Engineer: The target is the minor tail protein from unclassified Caudoviricetes: MTITETPTYTVRAMADGMILSDLTGGDWESAKSAYAALERYYLNLPDASLATGVTLQLFTESTGYVEYEVTFA

The starting nanobody, numbered sequentially along its chain: QVQLQESGGGLVQPGGSLRLSCAASGSISLLRDVGWYRQAPGKQRELVAAINPLGITNYADSVKGRFTISRDNAKNTVYLQMNSLKPEDTAVYYCTAGGTYYNPNYWGQGTQVTVSS

A model of the two together, with the target as the first chain:
């Protein structure tokens, strides 16, 4: 990575091969915060079965490297 | 499957207000980004507003300060409050859900908004 580029991150929720929610272009701290907030949101849905099979990821946009991931049961 | 039904369109004078509603079915606005697009005759569809499950919003520059997107998760409904309407806001307004900001997966049938004296 060159010193002139700042990496950007995506927080993405997916189920059944479809994107449910997609937050792109954030810096590391905003992406971490969004990931934690979405994780808590999906864990606390009124009907817990709604989130079954959702995968939530935080990944580095330039490389596709997945920094955080969870799949809800 | 997600089905989206818009309502609240109509005829209004310049400077007036309308509130659009989008009722979602299935498994639903609770899980997904939701947005509003519009298409005027002879023009391309354009993003008006979007809101994610956390309530983070984004607006087209042309509507900032005049339009407000919101969601009511208990009712599976998304709203677009449209204030200070101008003739340039005349279009068919579509509710959208899922996908990316630029490529939504699901689209409603649309509701006509006409701003004219």
């Amino acid at each position: 990575m060159t010193i002139t580029e700042t990496p950007t991150y995506t927080v993405r929720a997916m189920a059944d091969g479809m994107i449910l929610s997609d937050l792109t272009g954030g810096d590391w701290e905003s992406a971490k915060s969004a990931y934690a907030a979405l994780e808590r949101y999906y864990l606390n849905l009124p009907d817990a079965s709604l989130a079954t099979g959702v995968t939530l990821q935080l990944f580095t946009e330039s490389t596709g490297y997945v920094e955080y991931e969870v799949t809800f049961a | 499957q997600v089905q989206l039904q818009e309502s609240g369109g109509g005829l209004v004078q310049p400077g007036g207000s309308l509130r659009l509603s989008c009722a979602a079915s299935g498994s639903i606005s609770l899980l997904r980004d939701v947005g509003w697009y519009r298409q005027a005759p002879g023009k391309q569809r354009e993003l008006v507003a979007a809101i994610n499950p956390l309530g983070i919003t984004n607006y087209a520059d042309s509507v900032k300060g005049r339009f407000t997107i919101s969601r009511d998760n208990a009712k599976n409904t998304v709203y677009l409050q449209m204030n200070s309407l101008k003739p340039e806001d005349t279009a068919v307004y579509y509710c959208t859900a899922g996908g990316t900001y630029y490529n939504p997966n699901y689209w409603g049938q649309g509701t006509q908004v006409t701003v004219s004296s």

Analyst: All structures and binding outcomes here are computed, not measured.

Engineer: The first trial is D33E+P53D+G98S. In the binder, CDR1's D33 hydrogen-bonds to target L20, S21 and D22, CDR2's P53 packs against target S21, L38 and Y41, and CDR3's G98 grazes target I19 and L20. Does this favour or disfavour binding?

Analyst: It is predicted to disfavour binding strongly, and no reliable pose emerges. A longer acid might disrupt the hydrogen bonds, or a charge might sit poorly against leucine and tyrosine, but the replacements can't be judged separately. The starting design remains our template, the best so far.

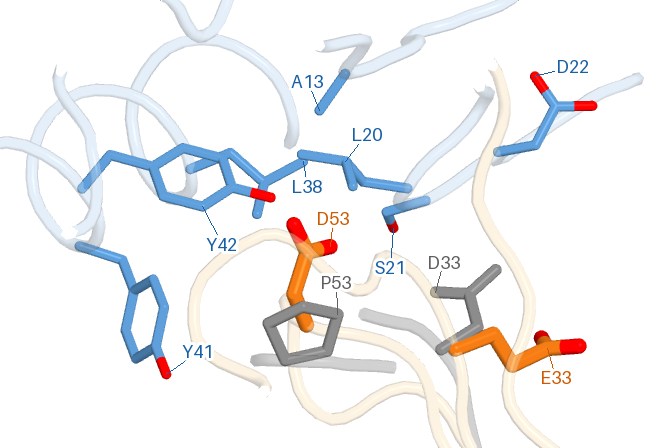
D33E and P53D laid onto the earlier pose near target S21, L38 and Y41, with old side chains gray, new ones orange and target residues blue. These views use one predicted model apiece and draw its polar contacts as dashes; only those that persist from model to model count as bonds in the text.

Engineer: L30 in CDR1 makes a backbone hydrogen bond to target Y41. Is L30Q likely to gain or lose affinity?

Analyst: Likely to lose a great deal, with no dependable placement on the target. Glutamine has the same backbone, so the leucine side chain probably matters, perhaps by supporting the loop. We keep L30.

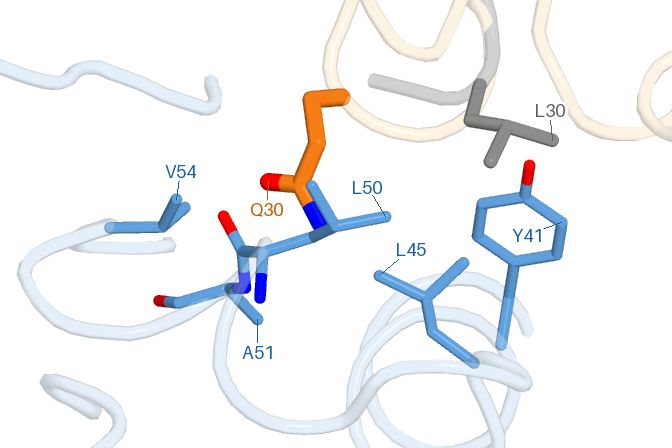
L30Q laid onto the earlier pose near target Y41, L45 and L50.

Engineer: G99 in CDR3 hydrogen-bonds to target I19, backbone to backbone. Does G99L reduce affinity?

Analyst: Yes, sharply, in the prediction, and the binding position becomes uncertain. Pairing with a target strand takes a close approach, which may leave no room for a side chain. Glycine stays.

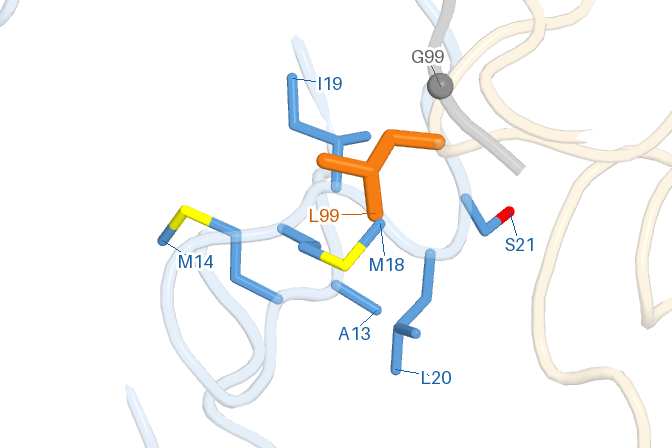
G99L laid onto the earlier pose beside target M18, I19 and L20.

Engineer: I'm thinking about Y101L, in CDR3, where the tyrosine has no lasting contact with the target. Worth it?

Analyst: Probably, yes. A large gain in binding is predicted. Leucine makes no steady contact either, so the contacts don't explain it. This variant becomes the template.

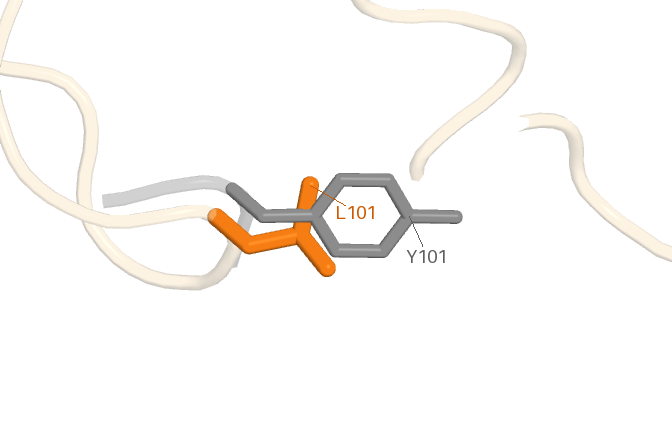
Y101L, with no target residue close enough to draw.

Engineer: On this template, does L30Q favour or disfavour binding? L30 still has its backbone hydrogen bond to target Y41.

Analyst: It strongly disfavours predicted binding again. That hydrogen bond survives, but neighbouring binder L31 loses its packing against target L50. This suggests L30 helps hold CDR1 against that hydrophobic surface in a way polar glutamine can't. The template stands.

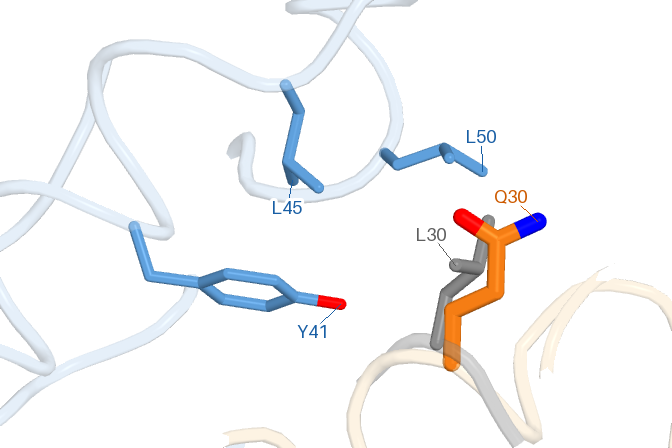
L30Q near target Y41, L45 and L50.

Engineer: R32 in CDR1 rests against target L20. Is R32N likely to gain or lose affinity?

Analyst: Likely to gain. Asparagine still packs against L20, so no new contact accounts for it. Removing a long, charged side chain from beside a leucine may help. R32N joins the template.

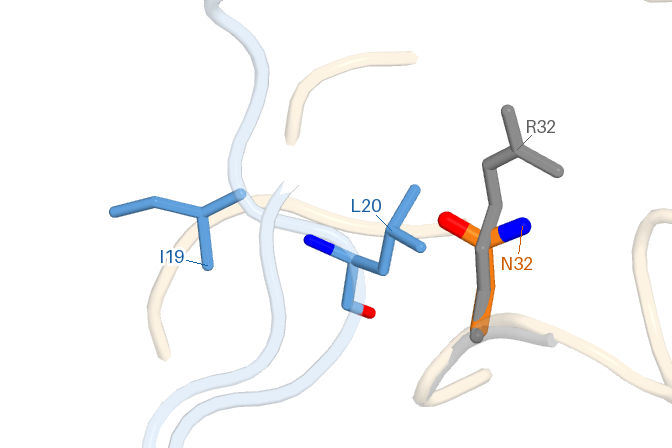
R32N beside target I19 and L20.

Engineer: Binder G98 only brushes target I19 and L20. Does G98E reduce affinity?

Analyst: Yes, the predicted loss is large, and the complex has no trustworthy arrangement. Glutamate brings bulk and charge next to hydrophobic residues, which probably suits them poorly. We keep G98.

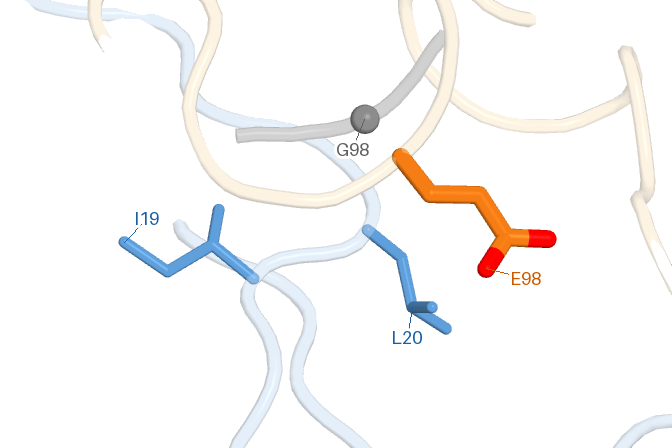
G98E laid onto the earlier pose beside target I19 and L20.

Engineer: What about L30F+N32L+D33N, all in CDR1? L30 bonds through its backbone to target Y41, N32 packs on target L20, and D33 hydrogen-bonds along target L20, S21 and D22. Worth trying?

Analyst: Probably not; binding is predicted to fall steeply, without a settled pose. Phenylalanine could crowd the loop, and asparagine turns one of aspartate's hydrogen-bond acceptors into a donor. No single replacement can be blamed, and none is kept.

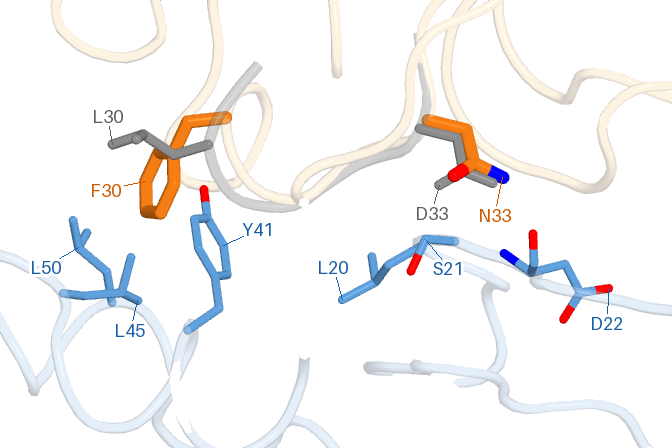
D33N and L30F with target L20, S21, D22 and Y41.

Engineer: L54 in CDR2 lies against A37, L38 and Y41 on a target helix. Does L54I favour or disfavour binding?

Analyst: It favours binding in the prediction. Isoleucine keeps those contacts and also reaches target A34, while binder N73 gains a hydrogen bond to target Y41. Branching closer to the backbone may fit this helix better while staying hydrophobic. L54I goes into the template.

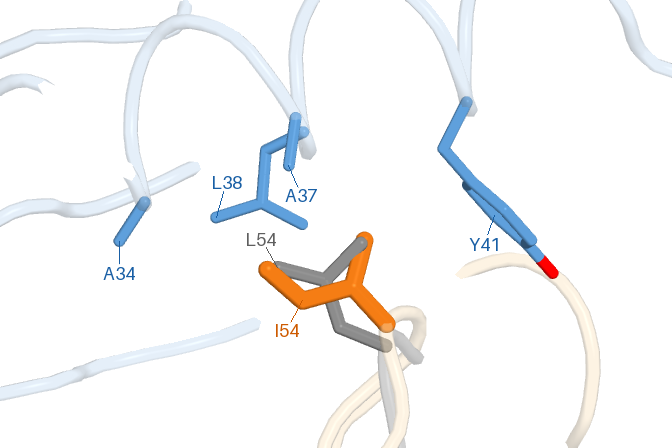
L54I against target A34, A37, L38 and Y41.

Engineer: Take D33T+N52Y+G99R. D33 hydrogen-bonds along target L20, S21 and D22, N52 in CDR2 lightly touches target S21, L23 and L38, and G99 pairs with the backbone of target I19. Is affinity likely to rise or fall?

Analyst: Likely to fall a long way, and the binder finds no convincing placement. Arginine could obstruct the backbone pairing, as leucine may have done at 99, but the other replacements could contribute too. The template is unchanged.

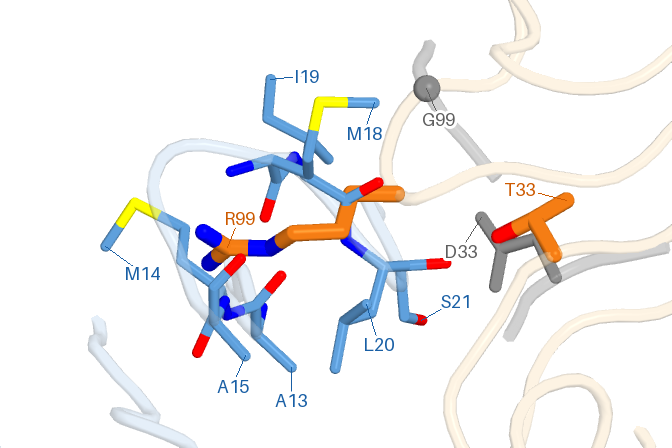
G99R and D33T laid onto the earlier pose near target I19, L20 and S21.

Engineer: I28 in CDR1 makes no steady contact with the target. Does I28V reduce affinity?

Analyst: No, predicted affinity stays about the same. Valine doesn't engage the target either, so trimming this side chain seems to matter little. We stay with I28.

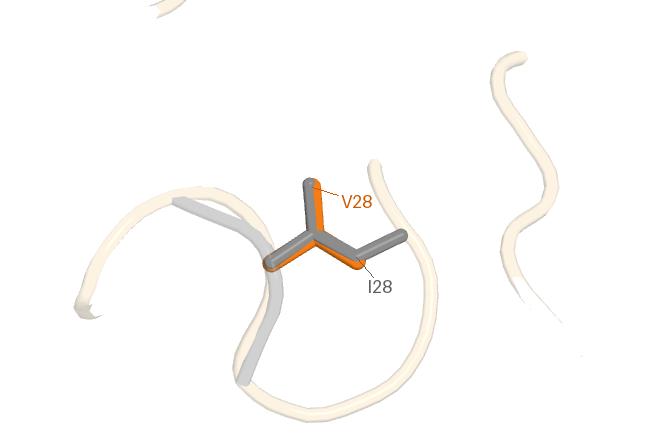
I28V, with no target residue near enough to show.

Engineer: I'm considering N32M+V34L+N105I. In CDR1, N32 packs on target L20 and V34 has no regular target contact. In CDR3, N105 packs on target M18 and hydrogen-bonds to the backbone of target I19. Worth it?

Analyst: Probably, yes; binding is predicted to improve. M32 spans target M18 and L20, I105 keeps the M18 contact without the hydrogen bond, and L34 still doesn't engage the target. Binder L31 gains contact with target L20, while binder P53 loses target S21. Better hydrophobic coverage of M18 and L20 may outweigh the losses, though no replacement can take the credit alone. All three enter the template.

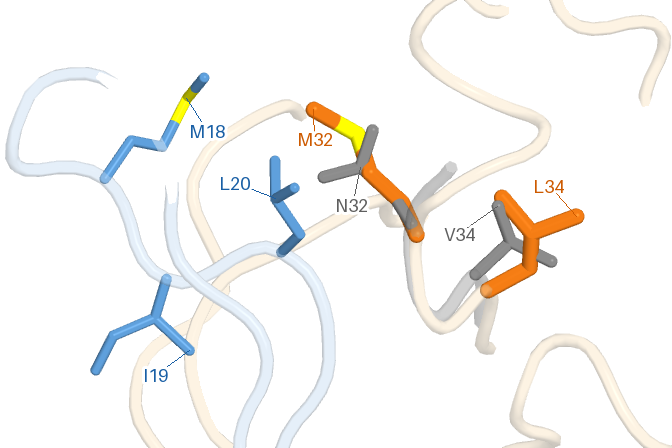
N32M and V34L near target M18, I19 and L20.

Engineer: S27 in CDR1 touches target L50. Does S27F favour or disfavour binding?

Analyst: Neither, by the prediction. Phenylalanine also packs on L50 but reaches nothing new, so the extra hydrophobic bulk seems to add little. S27 stays.

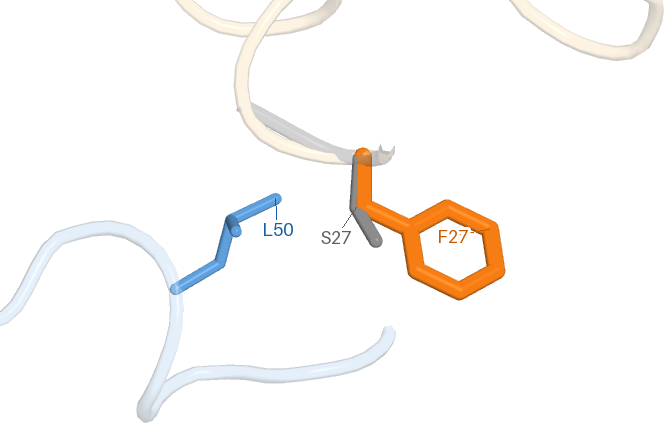
S27F beside target L50.

Engineer: Binder N52 now just skims target S21 and L23. Is N52T likely to gain or lose affinity?

Analyst: Likely neither; affinity probably holds. Threonine skims the same residues, and binder I54 regains a contact with target A34 that had lapsed in the template. Either small polar residue seems adequate here, and we keep N52.

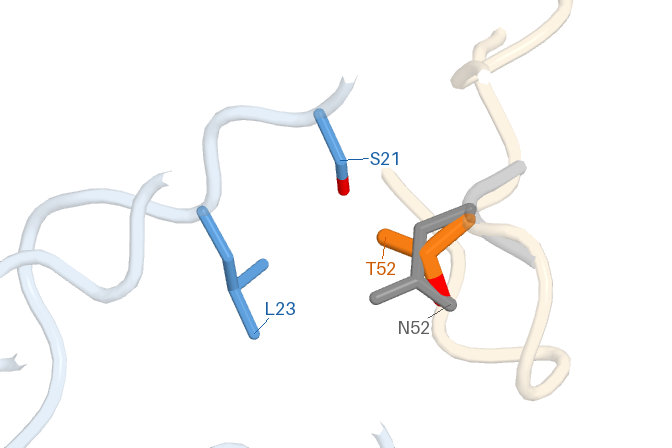
N52T near target S21 and L23.

Engineer: G98 still only grazes target I19 and L20. Does G98E reduce affinity on the present template?

Analyst: Yes, a loss is predicted, though smaller than before. Glutamate packs on target L20, while binder M32 loses target M18. The charged side chain may intrude on the hydrophobic packing there, so an added contact needn't be a benefit. Glycine is retained.

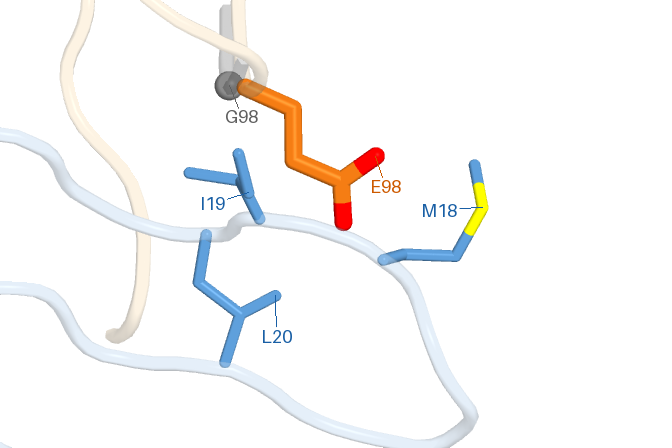
G98E beside target M18, I19 and L20.

Engineer: How about Y106L, in CDR3, where the tyrosine lies against target M18? Worth it?

Analyst: Not for binding; little change is expected. Leucine has no steady target contact, and binder M32 also loses M18. Those particular contacts appear dispensable, perhaps because binder I105 still covers M18. The template keeps Y106.

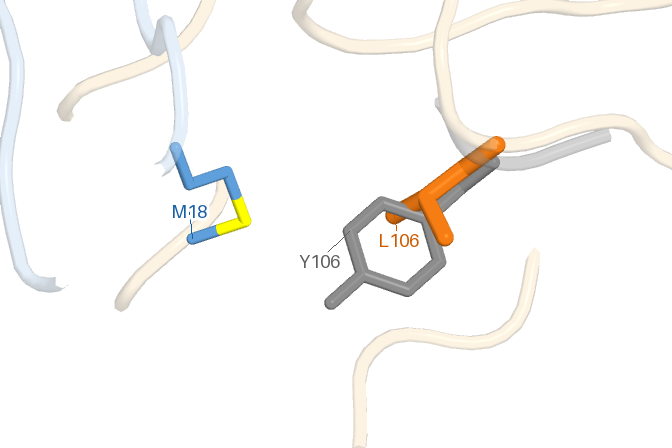
Y106L near target M18.

Engineer: Consider S27L+L31S+D33T in CDR1. S27 touches target L50. L31 packs on target L20, Y42 and L50, with a backbone hydrogen bond to Y42. D33 packs on target S21 and hydrogen-bonds to it and to the backbones of target L20 and D22. Does this favour or disfavour binding?

Analyst: It is predicted to disfavour binding heavily. L27 still touches L50. S31 keeps its hold on Y42 but loses L20 and L50, and T33 retains only the backbone pairing with L20. The lost packing and hydrogen bonds probably explain the drop, though their shares can't be separated. None is carried forward.

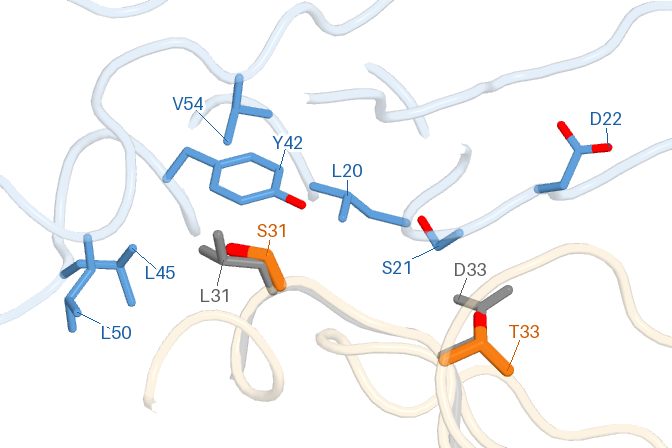
L31S and D33T near target L20, S21, D22, Y42 and L50.

Engineer: Which design is best overall?

Analyst: The one carrying R32M+V34L+L54I+Y101L+N105I relative to the start. It is predicted to bind far better, with a confidently modelled interface: QVQLQESGGGLVQPGGSLRLSCAASGSISLLMDLGWYRQAPGKQRELVAAINPIGITNYADSVKGRFTISRDNAKNTVYLQMNSLKPEDTAVYYCTAGGTLYNPIYWGQGTQVTVSS

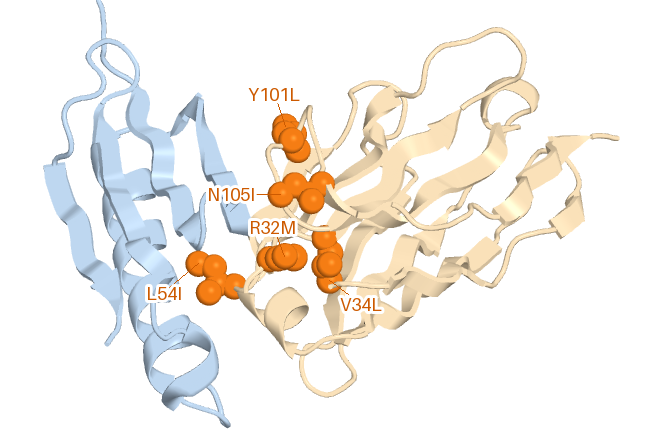
The final complex, with the target pale blue, the binder pale orange and side chains that differ from the start as orange spheres.

Engineer: What does this target want from a binder?

Analyst: The predictions favour backbone pairing along its strand from M18 to D22, with hydrophobic packing around it. Binder G99 pairs with target I19, and binder D33 pairs with target L20 while also bonding to S21 and D22. Every variant replacing D33 fares far worse, although each has other replacements too.

For packing, they favour leucines at binder 30 and 31 by target Y41, Y42 and L50, and P53 with I54 against the helix bearing A37, L38 and Y41. Binder M32 and I105 cover the target's M18 and L20 patch, though their benefit is seen only together and with L34. Leucine is strongly preferred to tyrosine at binder 101, for reasons the contacts don't reveal. Binder positions 27, 28, 52 and 106 tolerate the single replacements tried.

The predictions argue against glutamine at binder 30, glutamate at 98, bulk at 99, and combinations that strip away L31's packing and D33's side-chain hydrogen bonds.